Client: My target is a DUF72 domain-containing protein from Chloroflexota, possibly just one domain of it.

Target sequence: MPLYLGCPMWGLKLWVGNFFPAKAKQRDFLSLYSRRLNTVEGNTTFYSLPSAETADRWRDETPPGFKFCLKFPRAISHEKRLRNAEAETARFLDCLARLGDRCGPAFLQLPPTFGSQHLPSLISFLDTLSQNFRYAVEVRHPSFFES

Starting minibinder: MIELTKELLEEAKKFFGDEIKITGIAYEPRTNQFFIRIEAKKDGVKNRFIVWADENPEELLKFLR

Backbone model:
Amino acid sequence: MPLYLGCPMWGLKLWVGNFFPAKAKQRDFLSLYSRRLNTVEGNTTFYSLPSAETADRWRDETPPGFKFCLKFPRAISHEKRLRNAEAETARFLDCLARLGDRCGPAFLQLPPTFGSQHLPSLISFLDTLSQNFRYAVEVRHPSFFES
Amino acid sequence: MIELTKELLEEAKKFFGDEIKITGIAYEPRTNQFFIRIEAKKDGVKNRFIVWADENPEELLKFLR
């Protein structure tokens, strides 16, 4: 049963000549990264989703077994706080579908102000999600860590 | 596909830092999926990581111990 280890992005110019070979080009960063680590946290989807063509390239450029763990957009988790976000959620899930077998668990990072009193809203939201994908919920409010 | 081992984790620390702390946990009860956030620090620069197991959390739980 493999463990997965990954970074919050796959390409920094600072990695050239260190984590990446000295002559690495930006167009090669994803391929180089995915030969060194087996997952990545796709944090850019918090701000904007890739085009269908870009998502297809992510799938095609990475080896079998590599997993993208995409972050739910801030529009869903932070701006709408899981309510009335059906259109945004459908677009995000379409992006996950394009990744195919490169789709790892998508993570829902809740705002620091999302306390346990909002748990019914969280449960209602999770119940609407397609069971074709895996998810993980990250809570940050202290109320989730109290006995 | 590269399988994560303790040796690969130690190699990653050389590039990203060895001052390690767990900074978050994500969980999905329907699949028993765990997703652990780790922060590594090197020379004042923080680097973040995720660690997770594909289907069974037992390997991830052993990693945390």

Where does the binder sit?

Consultant: Its strands pair with the target's backbone at Tyr4, Gly6 and Val137, while its first helix lies near the target's Trp15, Phe19 and Arg36. Every structure and outcome here is computed by comparing predicted interfaces, and none is measured.

Client: Can I order Leu8→Met/Leu60→Ile in the binder without losing binding?

Consultant: Yes, predicted binding improves, making this the working design. In the first helix, Met8 reaches the target's Arg36, where leucine had no steady contact. In the second, Ile60 largely withdraws from target Leu3. Methionine's reach may help, but neither substitution is isolated.

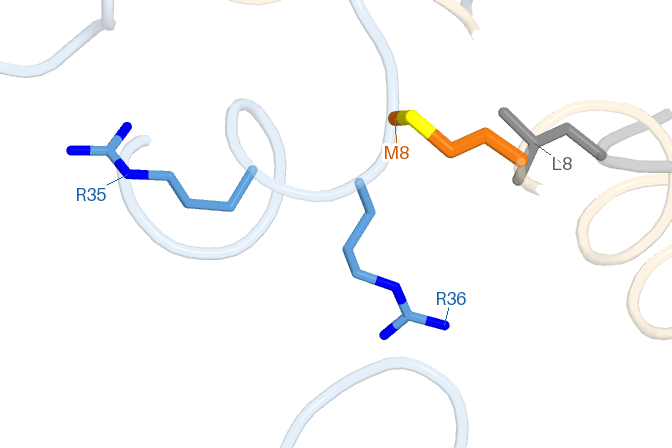
Leu8→Met beside target Arg35 and Arg36, with the old side chain gray, the new one orange and target residues blue. Dashes in these pictures mark polar contacts in a single prediction; the discussion ignores those that don't recur across predictions.

Client: Could Phe35→Met give a tighter hold?

Consultant: Yes, the modelled hold is tighter, and we keep it. On the second strand, Met35 retains the ring's contacts with target Cys69 and Phe107 and adds Pro105. A flexible chain probably fits this nonpolar patch better.

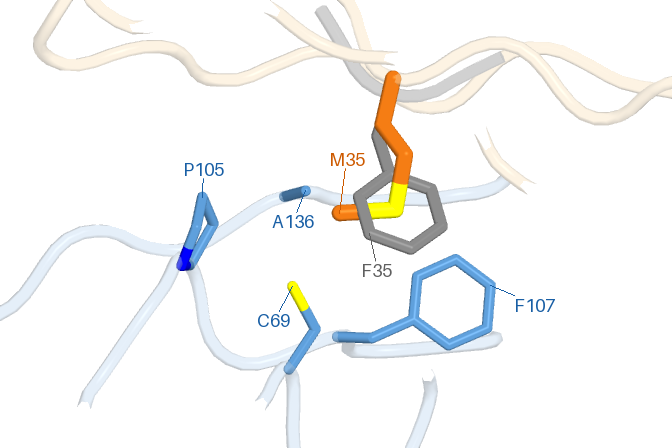
Phe35→Met with target Cys69, Pro105, Phe107 and Ala136.

Client: Can Ile2→Thr/Arg30→Gln out-bind the working design?

Consultant: It is predicted to, so both carry forward. Loop residue 30 shifts its hydrogen bonds from the target backbone at Leu126, Leu129 and Ser130 to Phe133 and Tyr135. Thr2 gives up isoleucine's contacts, including target Asn38 and Phe66, so the contacts don't readily explain the gain.

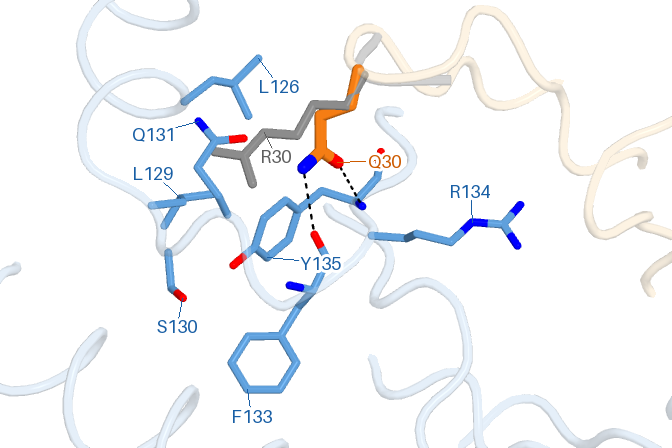
Arg30→Gln with target Leu126, Leu129, Ser130, Phe133 and Tyr135.

Client: Is Leu9→Met/Phe63→Tyr enhancing, neutral or detrimental?

Consultant: Neutral in the predictions, so the working design stands. Met9 adds target Leu3 to its Leu5 contact, and Tyr63 lies against both, as phenylalanine did. Both helices offer much the same greasy surface as before.

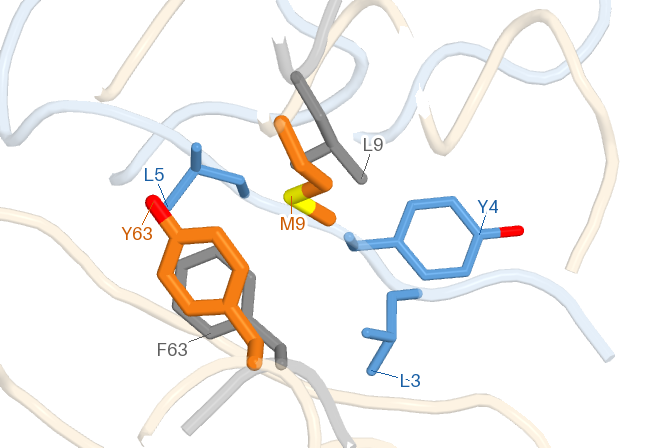
Leu9→Met/Phe63→Tyr with target Leu3, Tyr4 and Leu5.

Client: Briefly, Thr5→Val/Glu11→Tyr and binding?

Consultant: Predicted binding falls sharply. In the first helix, Val5 settles against target Leu3, while Tyr11 trades a salt bridge with target Arg36 for a hydrogen bond and packing there and on Phe19. Losing the charge pair may outweigh the added packing.

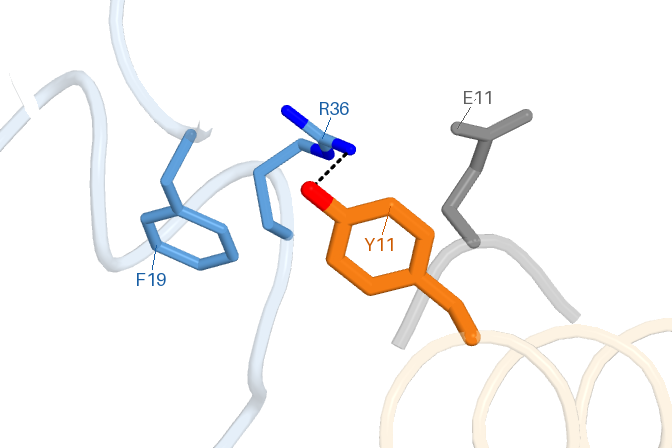
Glu11→Tyr with target Phe19 and Arg36.

Client: Is Ala12→Ser/Ala53→Leu safe to order?

Consultant: No, binding likely drops. Ser12, like alanine, only grazes target Leu5 and Leu37. Loop residue Leu53 meets target Leu3 but loses a backbone hydrogen bond to Arg134, and binder Asp54 loses its bond to target Tyr4. The bulk may displace this loop.

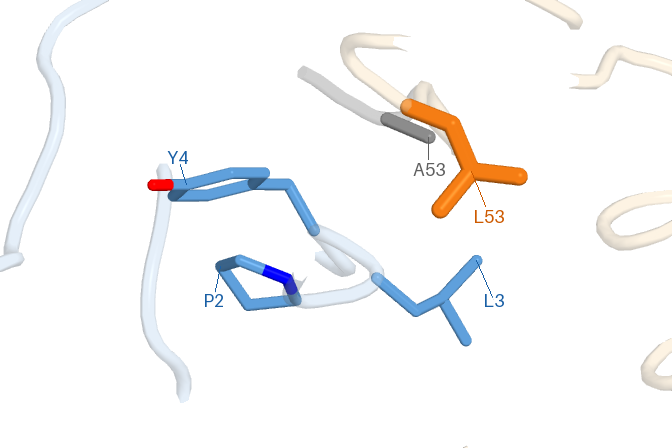
Ala53→Leu with target Pro2, Leu3 and Tyr4.

Client: Could Gln30→Asp tighten the hold?

Consultant: No, the predicted hold stays similar, and Gln30 remains. The shorter aspartate loses the hydrogen bonds to target Phe133 and Tyr135, which suggests they are dispensable.

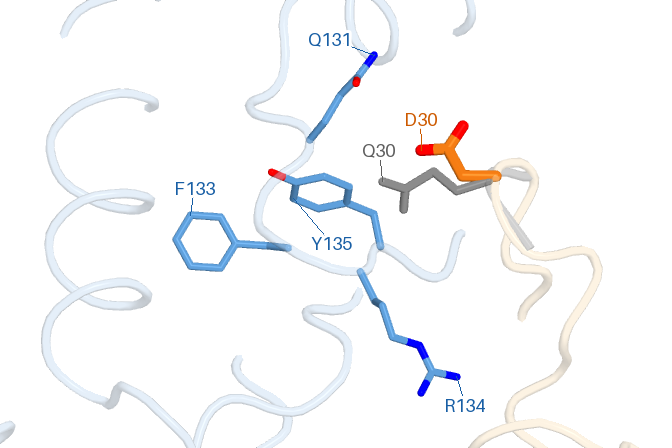
Gln30→Asp with target Gln131, Phe133, Arg134 and Tyr135.

Client: Can Ile38→Trp/Ile60→Tyr beat the working design?

Consultant: No, it is predicted to fall far short. Tyr60 gains packing against target Leu3, and strand position 38 has no steady target contact either way. Two large rings might strain the binder's fold, but the contacts don't settle it.

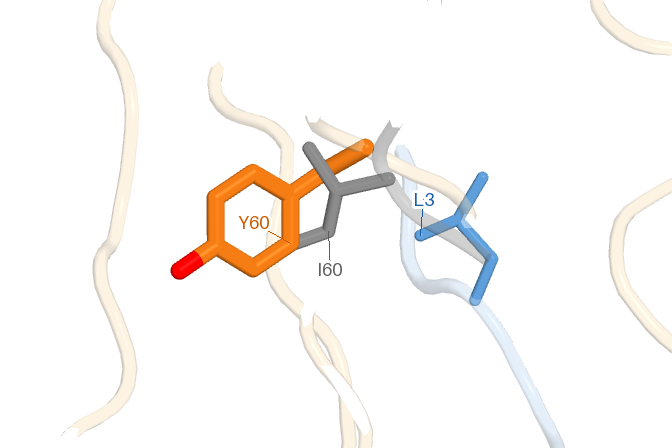
Ile60→Tyr beside target Leu3.

Client: How would you classify Phe16→Trp/Gln33→Met?

Consultant: Detrimental to predicted affinity. Trp16 keeps target Trp15 and Phe19 and adds Cys7 and Leu37, while Met33 finds target Pro105. However, binder Glu28 loses its salt bridge to target Arg134. The extra nonpolar contact may come at the expense of polar pairing.

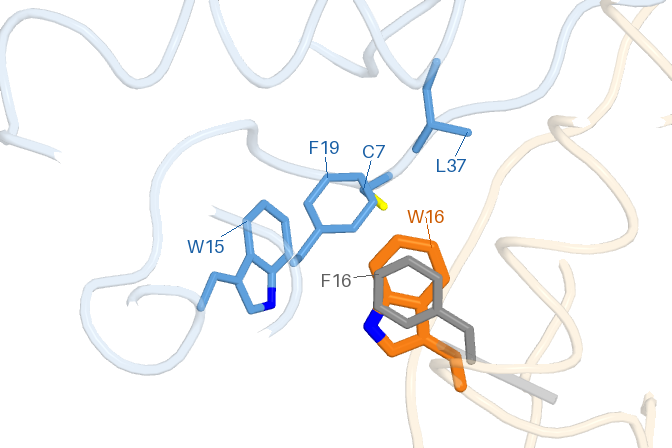
Phe16→Trp with target Cys7, Trp15, Phe19 and Leu37.

Client: What about Phe16→Lys/Asp54→Glu?

Consultant: It impairs modelled binding. Lys16 abandons target Trp15 and Phe19, and binder Phe15 loses its contacts too. Glu54 keeps the salt bridge to target Arg134 but shifts from Met1 and Tyr4 to Pro2. The aromatic patch probably suits a ring better than a charge, though either substitution could be responsible.

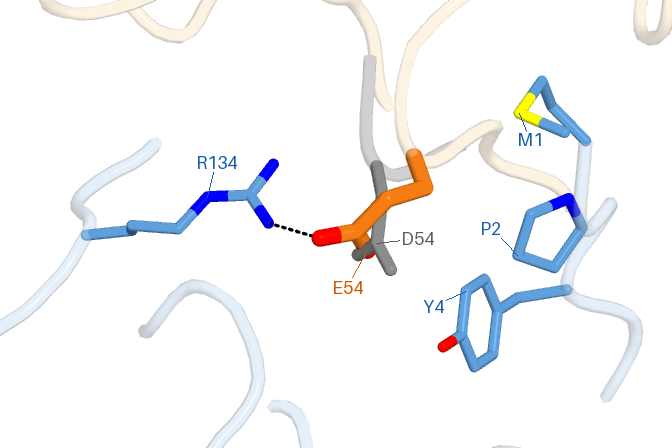
Asp54→Glu with target Met1, Pro2, Tyr4 and Arg134.

Client: Can I order Phe15→Tyr/Phe49→Asn without worry?

Consultant: No, expect weaker binding. Tyr15 preserves contact with target Asn18 and Phe19. On the third strand, Asn49 replaces ring packing across target Leu5, Gly6 and Cys7 with a hydrogen bond to Gly6's backbone, probably a poor exchange on a nonpolar surface.

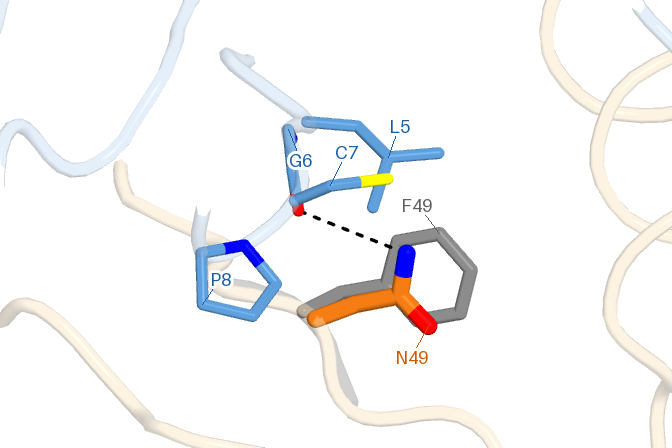
Phe49→Asn with target Leu5, Gly6, Cys7 and Pro8.

Client: Could Asp54→Thr/Phe63→Tyr grip more tightly?

Consultant: No, the computed hold is looser. Uncharged Thr54 loses the salt bridge to target Arg134 and the hydrogen bond to Tyr4. Tyr63 keeps target Leu3 but loses Leu5. Since Tyr63 appeared in a neutral step, position 54 is the likelier cause.

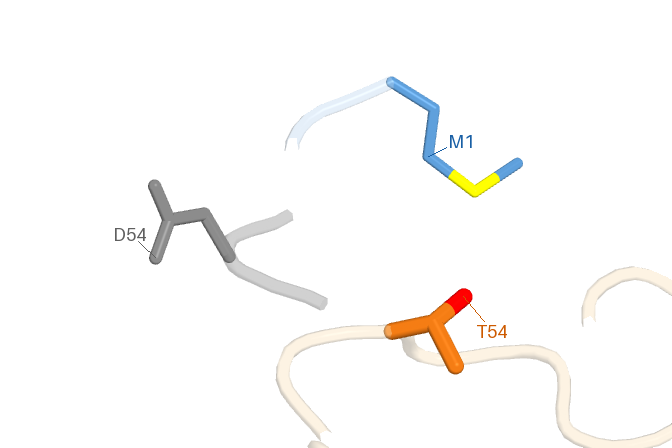
Asp54→Thr near target Met1, with the old binder laid onto the new pose.

Client: Can Glu28→Lys/Phe49→Pro/Ile50→Met outdo the working design?

Consultant: No, predicted binding is far weaker. Lys28 forfeits the salt bridge to target Arg134. Pro49 hardly reaches target Leu5 through Cys7, and lacks the backbone NH that strands use for pairing. Met50 keeps its backbone bond to target Gly6 but loses packing there and on Thr39. Any could contribute.

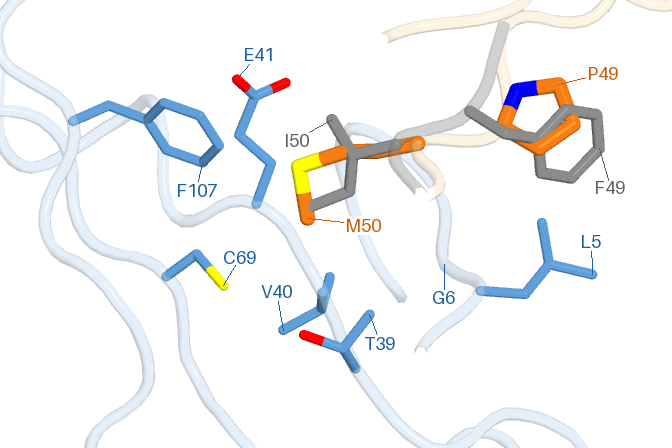
Phe49→Pro/Ile50→Met with target Leu5, Gly6, Thr39, Glu41 and Cys69.

Client: Which class does Thr2→Asp/Thr5→Ser/Ala26→Ile fall into?

Consultant: Enhancing, by prediction, and it becomes the working design. Asp2 gains a backbone hydrogen bond with target Met1, and Ser5 bonds to target Leu3's backbone. Ile26, branched and well suited to a strand, adds target Val137 to alanine's Ala136 and Glu138 contacts. The three cannot be credited separately.

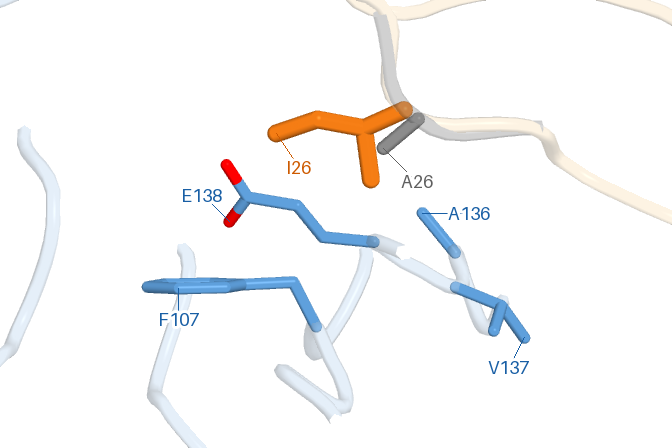
Ala26→Ile with target Phe107, Ala136, Val137 and Glu138.

Client: Briefly, Trp52→Arg?

Consultant: It severely impairs predicted binding. On the third strand, tryptophan spans target Tyr4, Thr39, Lys67, Cys69, Gly104, Pro105 and Arg134. Arginine keeps only the backbone pairing and packing with Tyr4, and brings positive charge near Arg134. Lost packing and repulsion probably both count.

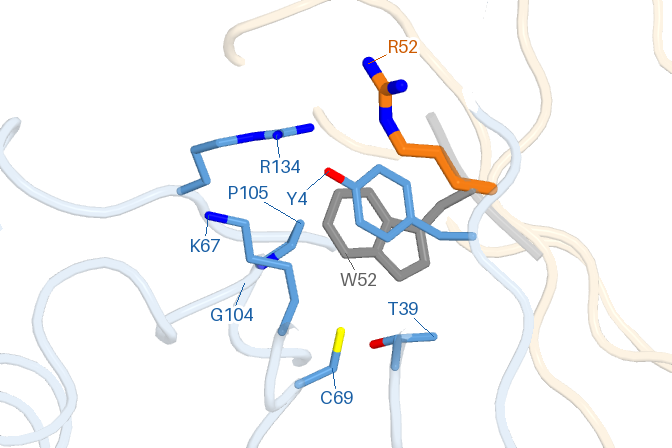
Trp52→Arg with target Tyr4, Thr39, Lys67, Cys69, Pro105 and Arg134.

Client: Can I order Met8→Arg/Arg37→Lys without losing binding?

Consultant: Yes, binding should hold steady, though the working design stays unchanged. Arg8 loses target Leu5, keeps Leu37 and Asn38, and bonds to Arg36's backbone. On the second strand, Lys37 keeps the salt bridge to target Glu138 but loses that to Glu41. Gains and losses may cancel.

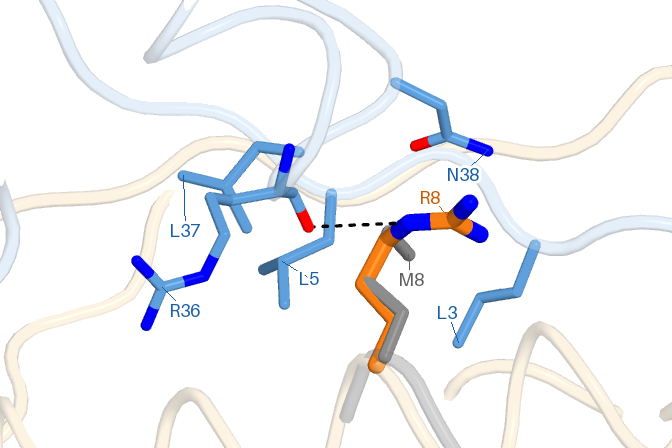
Met8→Arg with target Leu3, Leu5, Arg36, Leu37 and Asn38.

Client: Could Gln30→Glu/Met35→Glu strengthen the hold?

Consultant: No, the predicted hold is much looser. Glu30 loses steady contact. Glu35 gives up target Cys69, Pro105 and Ala136 and puts negative charge near target Glu41. Because Asp30 was tolerated, repulsion and lost packing at 35 seem the likelier cause.

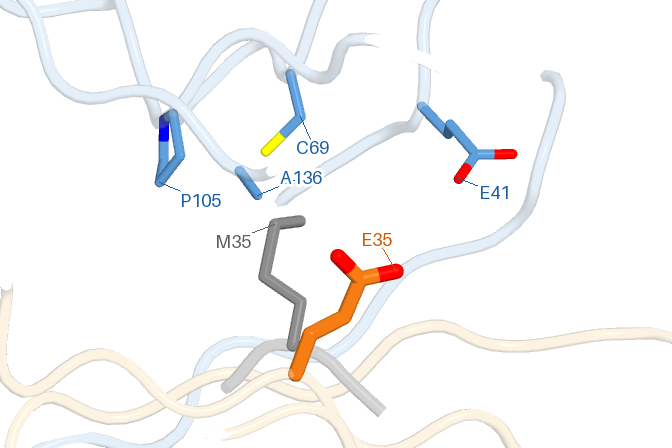
Met35→Glu with target Glu41, Cys69, Pro105 and Ala136.

Client: Can Met8→Arg/Phe15→Leu/Glu28→Asn out-bind the working design?

Consultant: No, it falls short in the predictions. Arg8 again bonds to target Arg36's backbone. Leu15 keeps target Phe19 but loses Asn18 and Arg36. Asn28 trades the salt bridge with target Arg134 for a bond to Tyr135's backbone. Arg8 featured in a tie, so I suspect the lost ring or charge.

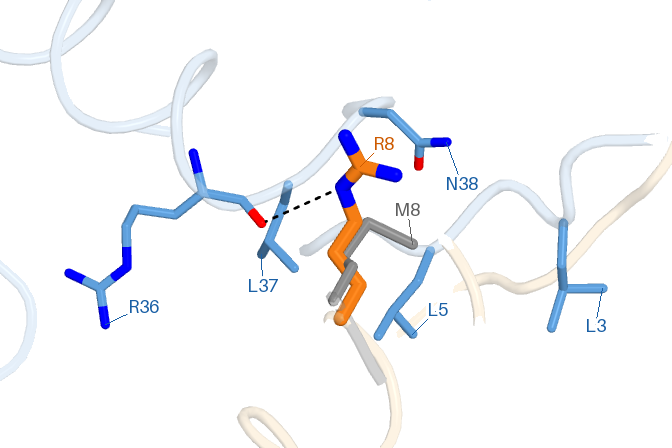
Met8→Arg with target Leu5, Arg36, Leu37 and Asn38.

Client: Is Glu11→Asp/Asn56→Ser enhancing, neutral or detrimental?

Consultant: Predicted to be enhancing, and both are kept. Asp11 maintains the salt bridge to target Arg36 with a shorter chain, and loop residue Ser56 loses a faint contact with target Met1. Binder Gln33 gains a hydrogen bond to target Arg134, and Ala53 meets target Leu3. The benefit may be indirect.

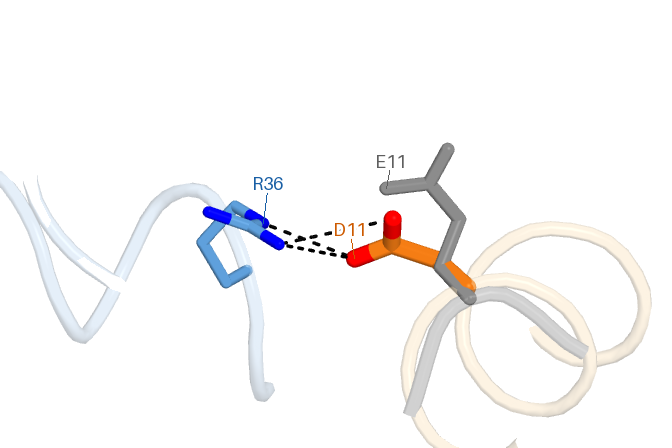
Glu11→Asp beside target Arg36.

Client: Which design comes out best overall?

Consultant: That one. It is predicted to bind far better than the start, with a confidently modelled interface.

Final sequence: MDELSKEMLEDAKKFFGDEIKITGIIYEPQTNQFMIRIEAKKDGVKNRFIVWADESPEEILKFLR

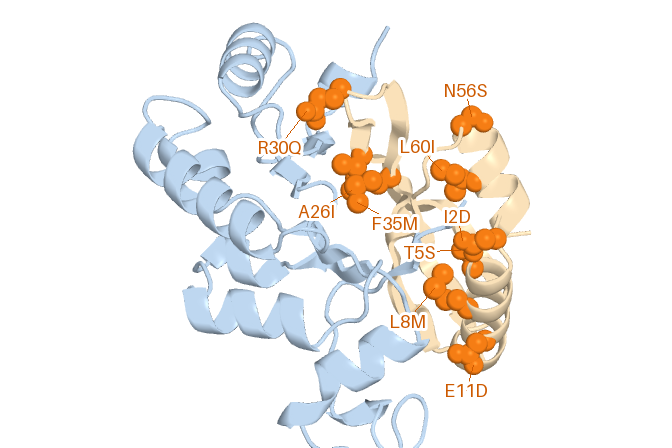
The whole final complex, target pale blue and binder pale orange, with side chains that differ from the start as orange spheres.

Client: So what does this target want from a binder?

Consultant: The predictions favor strand pairing through binder residues 27, 50 and 52, backed by nonpolar side chains. The clearest evidence, from single substitutions, supports tryptophan at 52 and methionine at 35, both against target Cys69.

Combined steps suggest phenylalanine at binder position 49 over target Leu5 through Cys7, phenylalanines at 15 and 16 against target Phe19, and isoleucines at 26 and 50. They also favor acids at 11, facing target Arg36, and at 28 and 54, facing target Arg134. Binder position 37 stays positive opposite target Glu138, while 8, 30 and 63 appear more tolerant.

The predictions argue against positive charge near target Arg134, negative charge near target Glu41, proline in the pairing strand, and bulk added merely for contact: several variants gain packing yet are expected to bind worse.